The target is a GMP/IMP nucleotidase from an unclassified member of the Porticoccaceae, and the binder is a nanobody. The site spans several helices and neighbouring loops, with hydrophobic and charged side chains alongside exposed backbone.

Target sequence: MNIDWQNIDTVLLDMDGTLLDLHFDNFFWLEHLPKRYAAQNQDSDGDVIDSLRQQLFDKQGTLEWYCTDYWSSQLGVNIIALKQEISHLINERPQAYSFLKAIKAHQKKCVLITNAHPDAVALKFSVTRIEPLFDKVISSHQYGHPKEAQEFWRRLQGECPFDPERTLFIDDSESVLSAAKAYGIAHLLSIAKPDSQRASVTSTQFNSVSNFSEILSTAGGQ

Starting nanobody: QVQLQESGGGLVQAGGSLRLSCAASGRIFDVLAIGWFRQAPGKEREFVAAVIWETGITYNADSVKGRFTISRDNAKNTVSLQMNSLKPEDTAVYYCAATNHYRFLAGDFGYWGQGTQVTVSS

In silico complex, binder last:
């Protein structure tokens, strides 16, 4: 796989599942939070944990689903503190740091764009090396629209101007990549192995990257 | 790679029952969840139910809660959808799908079967 780096001025990057191992997020939302919540509520029948899992599921596709403050309020817990209990699972994906350093070394504009709540971003920055390597960090919560919506892309264009024809965007979500394609982003890559504990996935719509070293081979890309 | 094959679709009268099966093969131990989506003509694909492969924990859409039951059989590498009290609005092509993502949105499912038709007559 070859990226024509001479035609790229801007690199937009997702965080979870792209730069950072999605295992943390899968484990937190599907295992850790439900178990800790059930224990707090002395759930002996599984009724509390089942109700929680349904609540989490019912909010999917909304900005609230990503919102740590919303869930802290709804559940009477501190979501960030619960995430901190498993912060050892927050890890960079293979060669992600090297890739970010390469972008900076070649003077490409590097922008993190994420659906994650700013508090979750802050936690992940506190335990990884990636924060200093971005020119800008944008949470979709700032705009009130997730990356799957065209309004996110219009607001991003206004705040952080970019040329869609000269922009590379990498994200592990097919629905987000489809939204970016509809907006006109010309260079799109998916992630083949977002979760270190799960099998690789092959996209039928987008070229995939397993390891960032696959796209670092273009030395001297001016 | 994971391959998914649906079976068990057909025609049934309202109030009746039908059981769909999804045979999974390949690297199925590495997927997070397997589930069912449905799509009626001219409509968007709709989530129906999913099961976490390792734990057996299930999720159901509100529209089928209490009527449909998803289950897994680890020994046979199958996921089944028992559909009871069927209504004409349940008429759709039903797809088995698998994901490695903690979200269960259609765009996050990386593996899809070819679909099986369910038709509920009034």
């Amino acid at each position: 796989m070859n990226i024509d780096w001479q035609n790229i001025d801007t690199v937009l990057l997702d965080m979870d599942g792209t730069l950072l191992d999605l295992h943390f997020d899968n484990f937190f939302w599907l295992e850790h939070l439900p178990k800790r919540y059930a224990a707090q509520n002395q759930d002996s029948d599984g009724d509390v944990i089942d109700s929680l899992r349904q609540q989490l599921f019912d909010k999917q596709g909304t900005l609230e689903w990503y919102c740590t403050d919303y869930w802290s309020s709804q559940l009477g817990v501190n979501i960030i503190a619960l995430k901190q209990e498993i912060s050892h699972l927050i890890n960079e994906r293979p060669q992600a740091y090297s890739f970010l350093k390469a972008i900076k070394a070649h003077q490409k504009k590097c922008v993190l764009i994420t659906n994650a709540h700013p508090d979750a971003v802050a936690l992940k920055f506190s335990v990884t090396r990636i924060e200093p390597l971005f020119d800008k960090v944008i949470s979709s919560h700032q705009y009130g629209h997730p990356k799957e919506a065209q309004e996110f892309w219009r607001r991003l264009q206004g705040e952080c101007p970019f040329d869609p024809e000269r922009t590379l965007f990498i994200d592990d979500s097919e629905s987000v990549l489809s939204a970016a394609k509809a907006y006109g982003i010309a260079h799109l890559l998916s992630i083949a192995k977002p979760d270190s504990q799960r099998a690789s996935v092959t996209s039928t719509q987008f070229n995939s990257v397993s390891n960032f070293s696959e796209i670092l081979s273009t030395a001297g890309g001016q | 790679q994971v391959q998914l094959q649906e079976s068990g679709g057909g025609l049934v009268q309202a109030g009746g029952s039908l059981r769909l099966s999804c045979a999974a093969s390949g690297r199925i131990f590495d997927v997070l969840a397997i589930g069912w989506f449905r799509q009626a003509p001219g409509k968007e694909r709709e989530f129906v139910a999913a099961v976490i492969w390792e734990t057996g924990i299930t999720y159901n859409a509100d529209s089928v809660k209490g009527r449909f039951t998803i289950s897994r059989d680890n020994a046979k590498n199958t996921v089944s959808l028992q559909m009871n009290s069927l209504k004409p609005e349940d008429t759709a092509v039903y797809y088995c799908a698998a994901t490695n993502h903690y979200r269960f949105l259609a765009g996050d499912f990386g593996y899809w079967g070819q679909g099986t038709q369910v038709t509920v007559s009034s």

Residues are numbered sequentially along each chain, not by an antibody scheme. All structures here are predicted, and the binding outcomes are computed from them rather than measured.

At the start, the binder's CDR3 reaches the target's N26, W65, Y66 and E148. CDR1 lies against the target's R198 and A199, and CDR2 meets its L30, R53 and F57.

The first variant is G110A in CDR3, where the glycine only grazes the target's V201 and T202. Per the model, it probably does not alter affinity. The new methyl group rests on V201, but the binder's H101 loses a hydrogen bond to the target's D172, so gain and loss may cancel. The starting nanobody stays the best design so far.

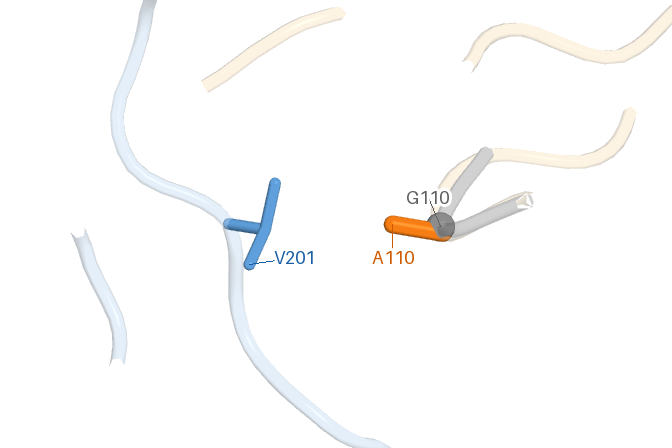
G110A beside the target's V201, with the old side chain gray, the new one orange and target residues blue. Dashes in these pictures mark polar contacts in a single prediction; the description keeps to bonds found in a majority of the models.

Next, D30S in CDR1 is paired with N100S in CDR3. The binder's D30 lies against the target's R198 and A199, while N100 touches R198 and hydrogen-bonds with N26 and A199. In this model, the pair appears to leave binding no better or worse. The serines retain the hydrogen bonds, each of which involves backbone and plausibly tolerates a smaller side chain. Neither is kept.

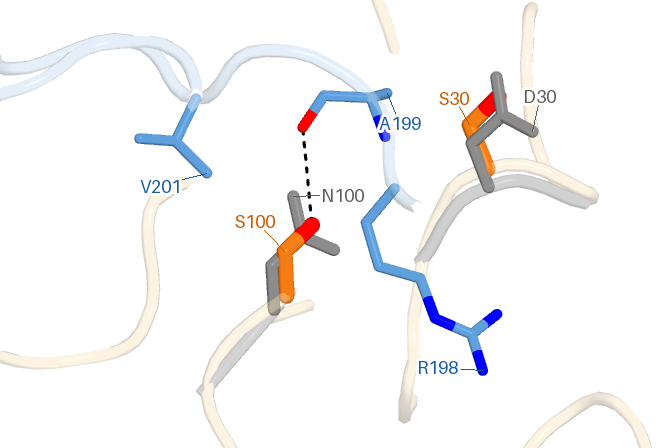
D30S and N100S with the target's R198, A199 and V201.

F104L changes a CDR3 residue that leans on the target's F57 and bonds through its backbone to Q60. Predicted affinity is similar to that of the best design so far. Leucine makes the same contacts, suggesting that the aromatic ring is dispensable. The design stays unchanged.

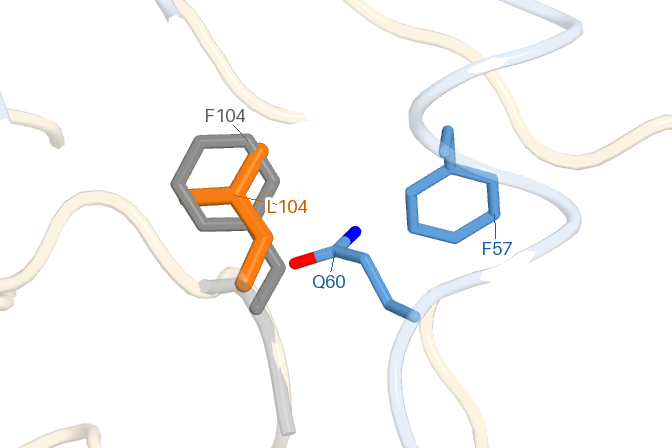
F104L with the target's F57 and Q60.

R103K alters the CDR3 arginine that lies against the target's W65 and Y66, hydrogen-bonds to Y66 and S173, and forms a salt bridge with E148. It appears to have no effect on modelled binding. Lysine gives up only the S173 bond, so a long, positive side chain seems sufficient. Arginine stays.

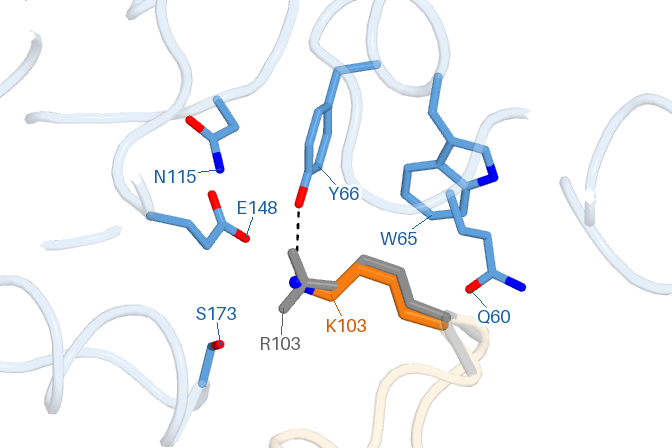
R103K with the target's W65, Y66, E148 and S173.

D30E and N100Y return to the binder positions beside the target's R198 and A199. The prediction is that they hurt binding, and both are dropped. No reliable pose emerges, so contacts cannot explain the loss. Since serines were tolerated here, added bulk is a possible cause.

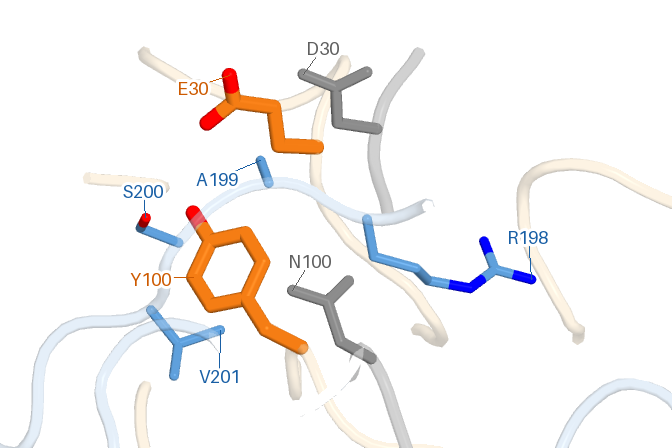
D30E and N100Y near the target's R198, A199, S200 and V201.

The next variant combines V31E in CDR1 with F104Y. The binder's V31 bonds through its backbone to the target's R198, and F104 sits on F57. Compared with the best design so far, the pair produces looser predicted binding and is set aside. The model cannot place this variant with confidence, leaving open whether the new charge or the added hydroxyl is responsible.

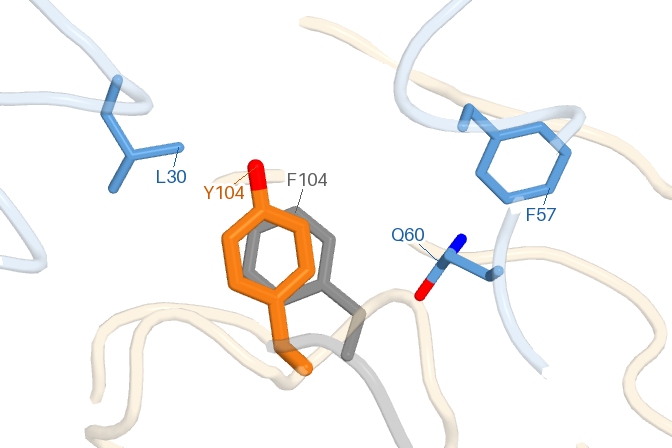
F104Y near the target's L30, F57 and Q60.

Y59H replaces a CDR2 tyrosine nestled against the target's L30, R53 and F57, and G107P replaces a CDR3 glycine that skims E174 and S175. Per the model, they probably lower affinity, and neither is kept. The pose is again uncertain. Histidine offers less hydrophobic surface, while proline restricts the loop and removes a backbone NH, and either could matter.

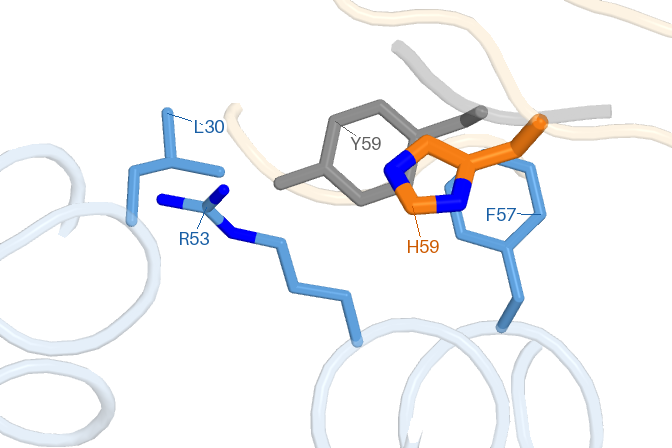
Y59H near the target's L30, R53 and F57.

L32E and Y59W change the CDR1 leucine touching the target's N26, L30 and R198, and the tyrosine beside F57. In this model, they appear to leave the binder far worse at binding, and both are discarded. There is no dependable pose to inspect. A carboxylate against the target's L30 could be costly, though the larger tryptophan may contribute.

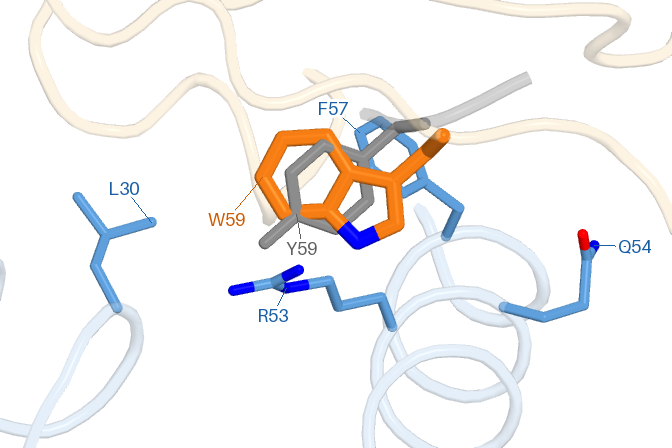
Y59W near the target's L30, R53, Q54 and F57.

F104L and G110A are now combined, changing the ring on the target's F57 and the glycine near V201 and T202. Predicted affinity is higher, and this becomes the best design so far. L104 preserves its contacts, while A110 meets the target's E174 and V201 and gains a backbone-to-backbone hydrogen bond with T204. Each mutation was neutral alone, so the benefit seems to need both, perhaps through a shift in how CDR3 sits.

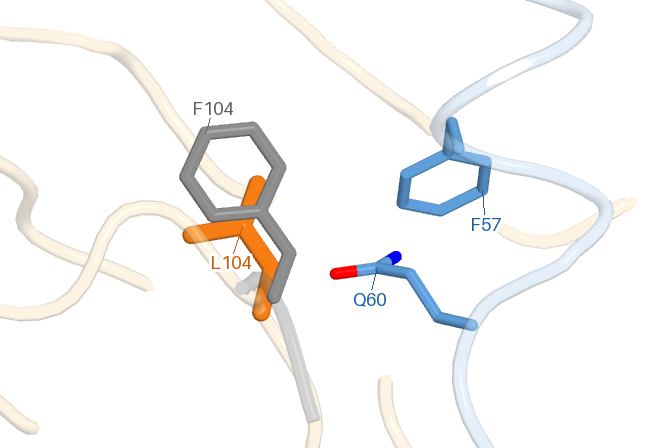
F104L with the target's F57 and Q60.

On that background come I57S in CDR2 and Y111N in CDR3. The binder's I57 touches the target's R53, and Y111 now rests on T204. The pair appears to improve modelled binding and is carried forward. S57 hydrogen-bonds to R53, N111 bonds to the backbone of T202, and the binder's D108 recovers a bond to the target's S173. Smaller polar residues may suit these polar partners, though their separate contributions are unknown.

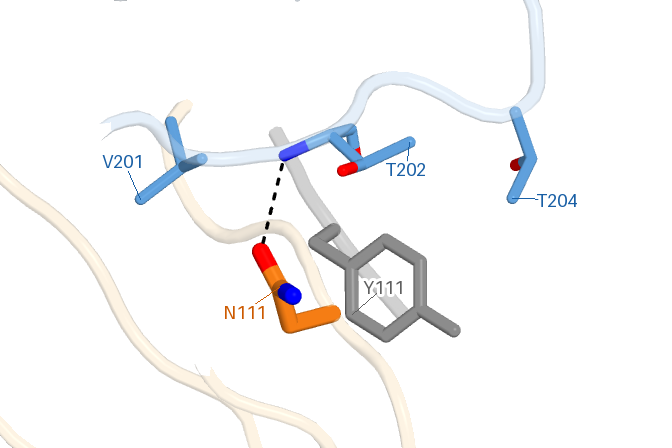
Y111N with the target's V201, T202 and T204.

Y102G and D108E both lie in CDR3. The binder's Y102 spreads across the target's L22, D25, N26, W29, L30 and W65, and D108 bonds to S173. The change seems binding-neutral in the prediction and is not kept. G102 retains only the backbone bond to N26. E108 bonds to S173 and S175 but approaches the like-charged E148, and the binder's H101 gains contact with the target's D172. These gains may offset the missing ring, but the contacts do not readily explain why so much packing can go.

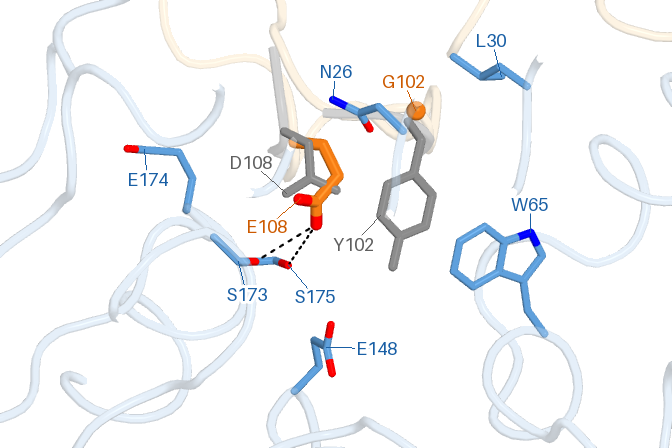
Y102G and D108E with the target's N26, L30, W65, E148, S173 and S175.

L104H and D108K replace the binder's leucine on the target's F57 and its aspartate bonded to S173. Against the best design so far, they produce much looser predicted binding and are dropped. H104 no longer packs on F57. K108 forms a salt bridge with E148, but the binder's R103 loses its own, and G107 loses a backbone bond to the target's E174. A weakened hydrophobic contact and competition for E148 are both plausible causes.

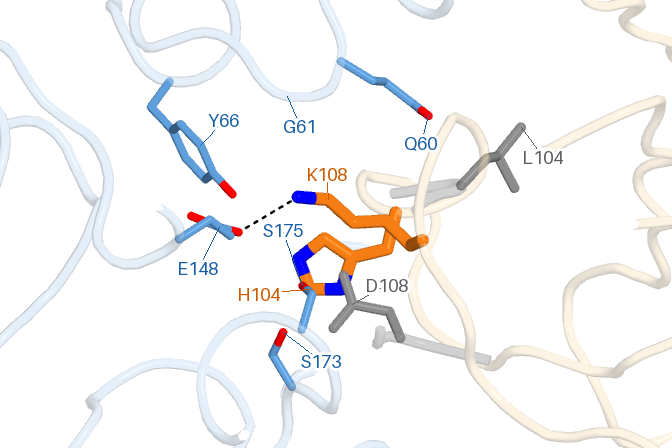
L104H and D108K near the target's Q60, Y66, E148 and S173, with the old binder laid onto the new pose.

Y59W is tried with G107S. The binder's Y59 currently touches the target's R53 and F57, and G107 makes backbone hydrogen bonds with E174 and S175. Per the model, the pair probably lowers affinity, so neither stays. W59 contacts L30, R53 and L56 instead of F57, the binder's L104 also leaves F57, and S107 loses the backbone bonds. Tryptophan may disturb the hydrophobic patch, or the loop may need a conformation that glycine adopts most easily.

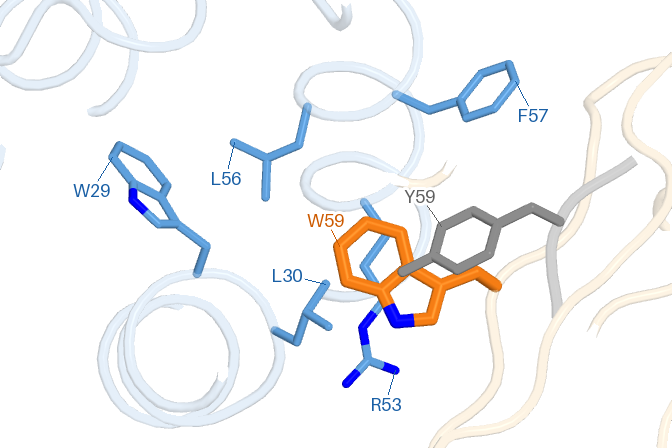
Y59W with the target's L30, R53, L56 and F57.

L104F and N111Y restore the starting residues where the binder's leucine meets the target's F57 and its asparagine bonds to T202. In this model, the reversal appears to leave binding far worse and is not kept. F104 makes the same contacts as leucine, but Y111 bonds to the backbone of S200 instead. The binder's Q1 loses its bond to T202, and G107 loses its bonds to E174 and S175. The larger rings may together change how CDR3 is seated.

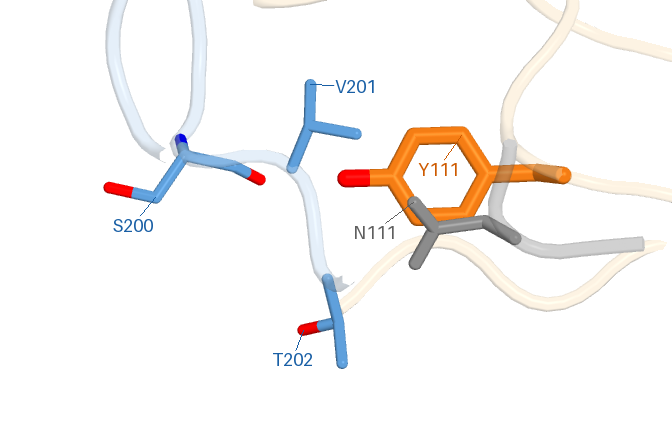
N111Y with the target's S200, V201 and T202.

E54I changes a CDR2 glutamate that forms a salt bridge with the target's R198 but also lies close to its E31. Predicted affinity is higher, and the mutation is kept. I54 packs against the target's L30 and E31, and the binder's T55 joins it on L30. Relieving charge repulsion and covering the leucine apparently outweigh losing the salt bridge and the hydrogen bonds from the binder's S57 and D108.

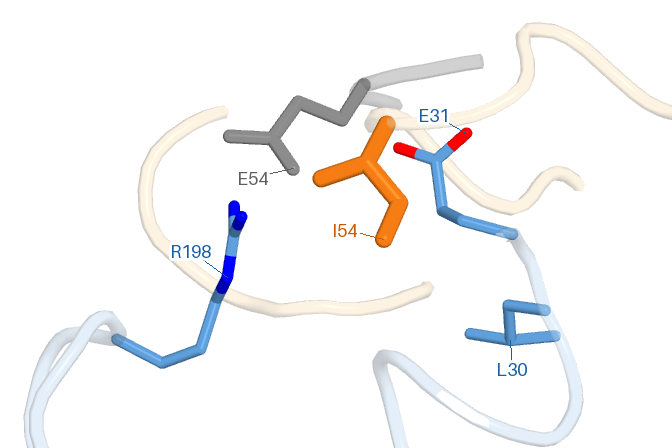
E54I with the target's L30, E31 and R198.

The best design overall carries E54I, I57S, F104L, G110A and Y111N. It has a confidently modelled interface and is predicted to bind far better than the start.

Final nanobody: QVQLQESGGGLVQAGGSLRLSCAASGRIFDVLAIGWFRQAPGKEREFVAAVIWITGSTYNADSVKGRFTISRDNAKNTVSLQMNSLKPEDTAVYYCAATNHYRLLAGDFANWGQGTQVTVSS

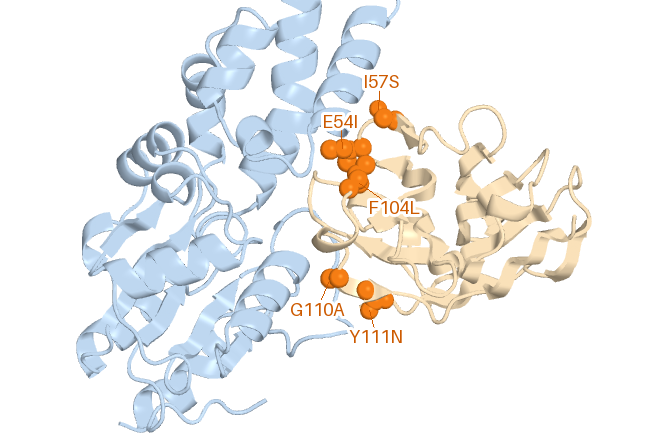
The final complex, with the target pale blue, the binder pale orange and the side chains that differ from the start as orange spheres.

The predictions favor hydrophobic cover for the target's L30 and F57, supplied by the binder's L32, I54, Y59 and L104. They favor a long, positive side chain at binder position 103, lying along the target's W65 and Y66 to reach E148. They also favor small CDR3 residues that leave room for hydrogen bonds to the target's backbone: G107 at E174 and S175, A110 (together with L104) at T204, and N111 at T202. The binder's Y102 packs broadly but proves replaceable, at least alongside D108E.

The clearest thing to avoid is an acid at binder position 54, next to the target's E31. Other warnings come only from paired mutations and are less certain. On the binder, they are extra bulk at 30 and 100, acids at 31 and 32, replacement of Y59 or G107, a more polar ring at 104, lysine at 108, and restoring the aromatics at both 104 and 111.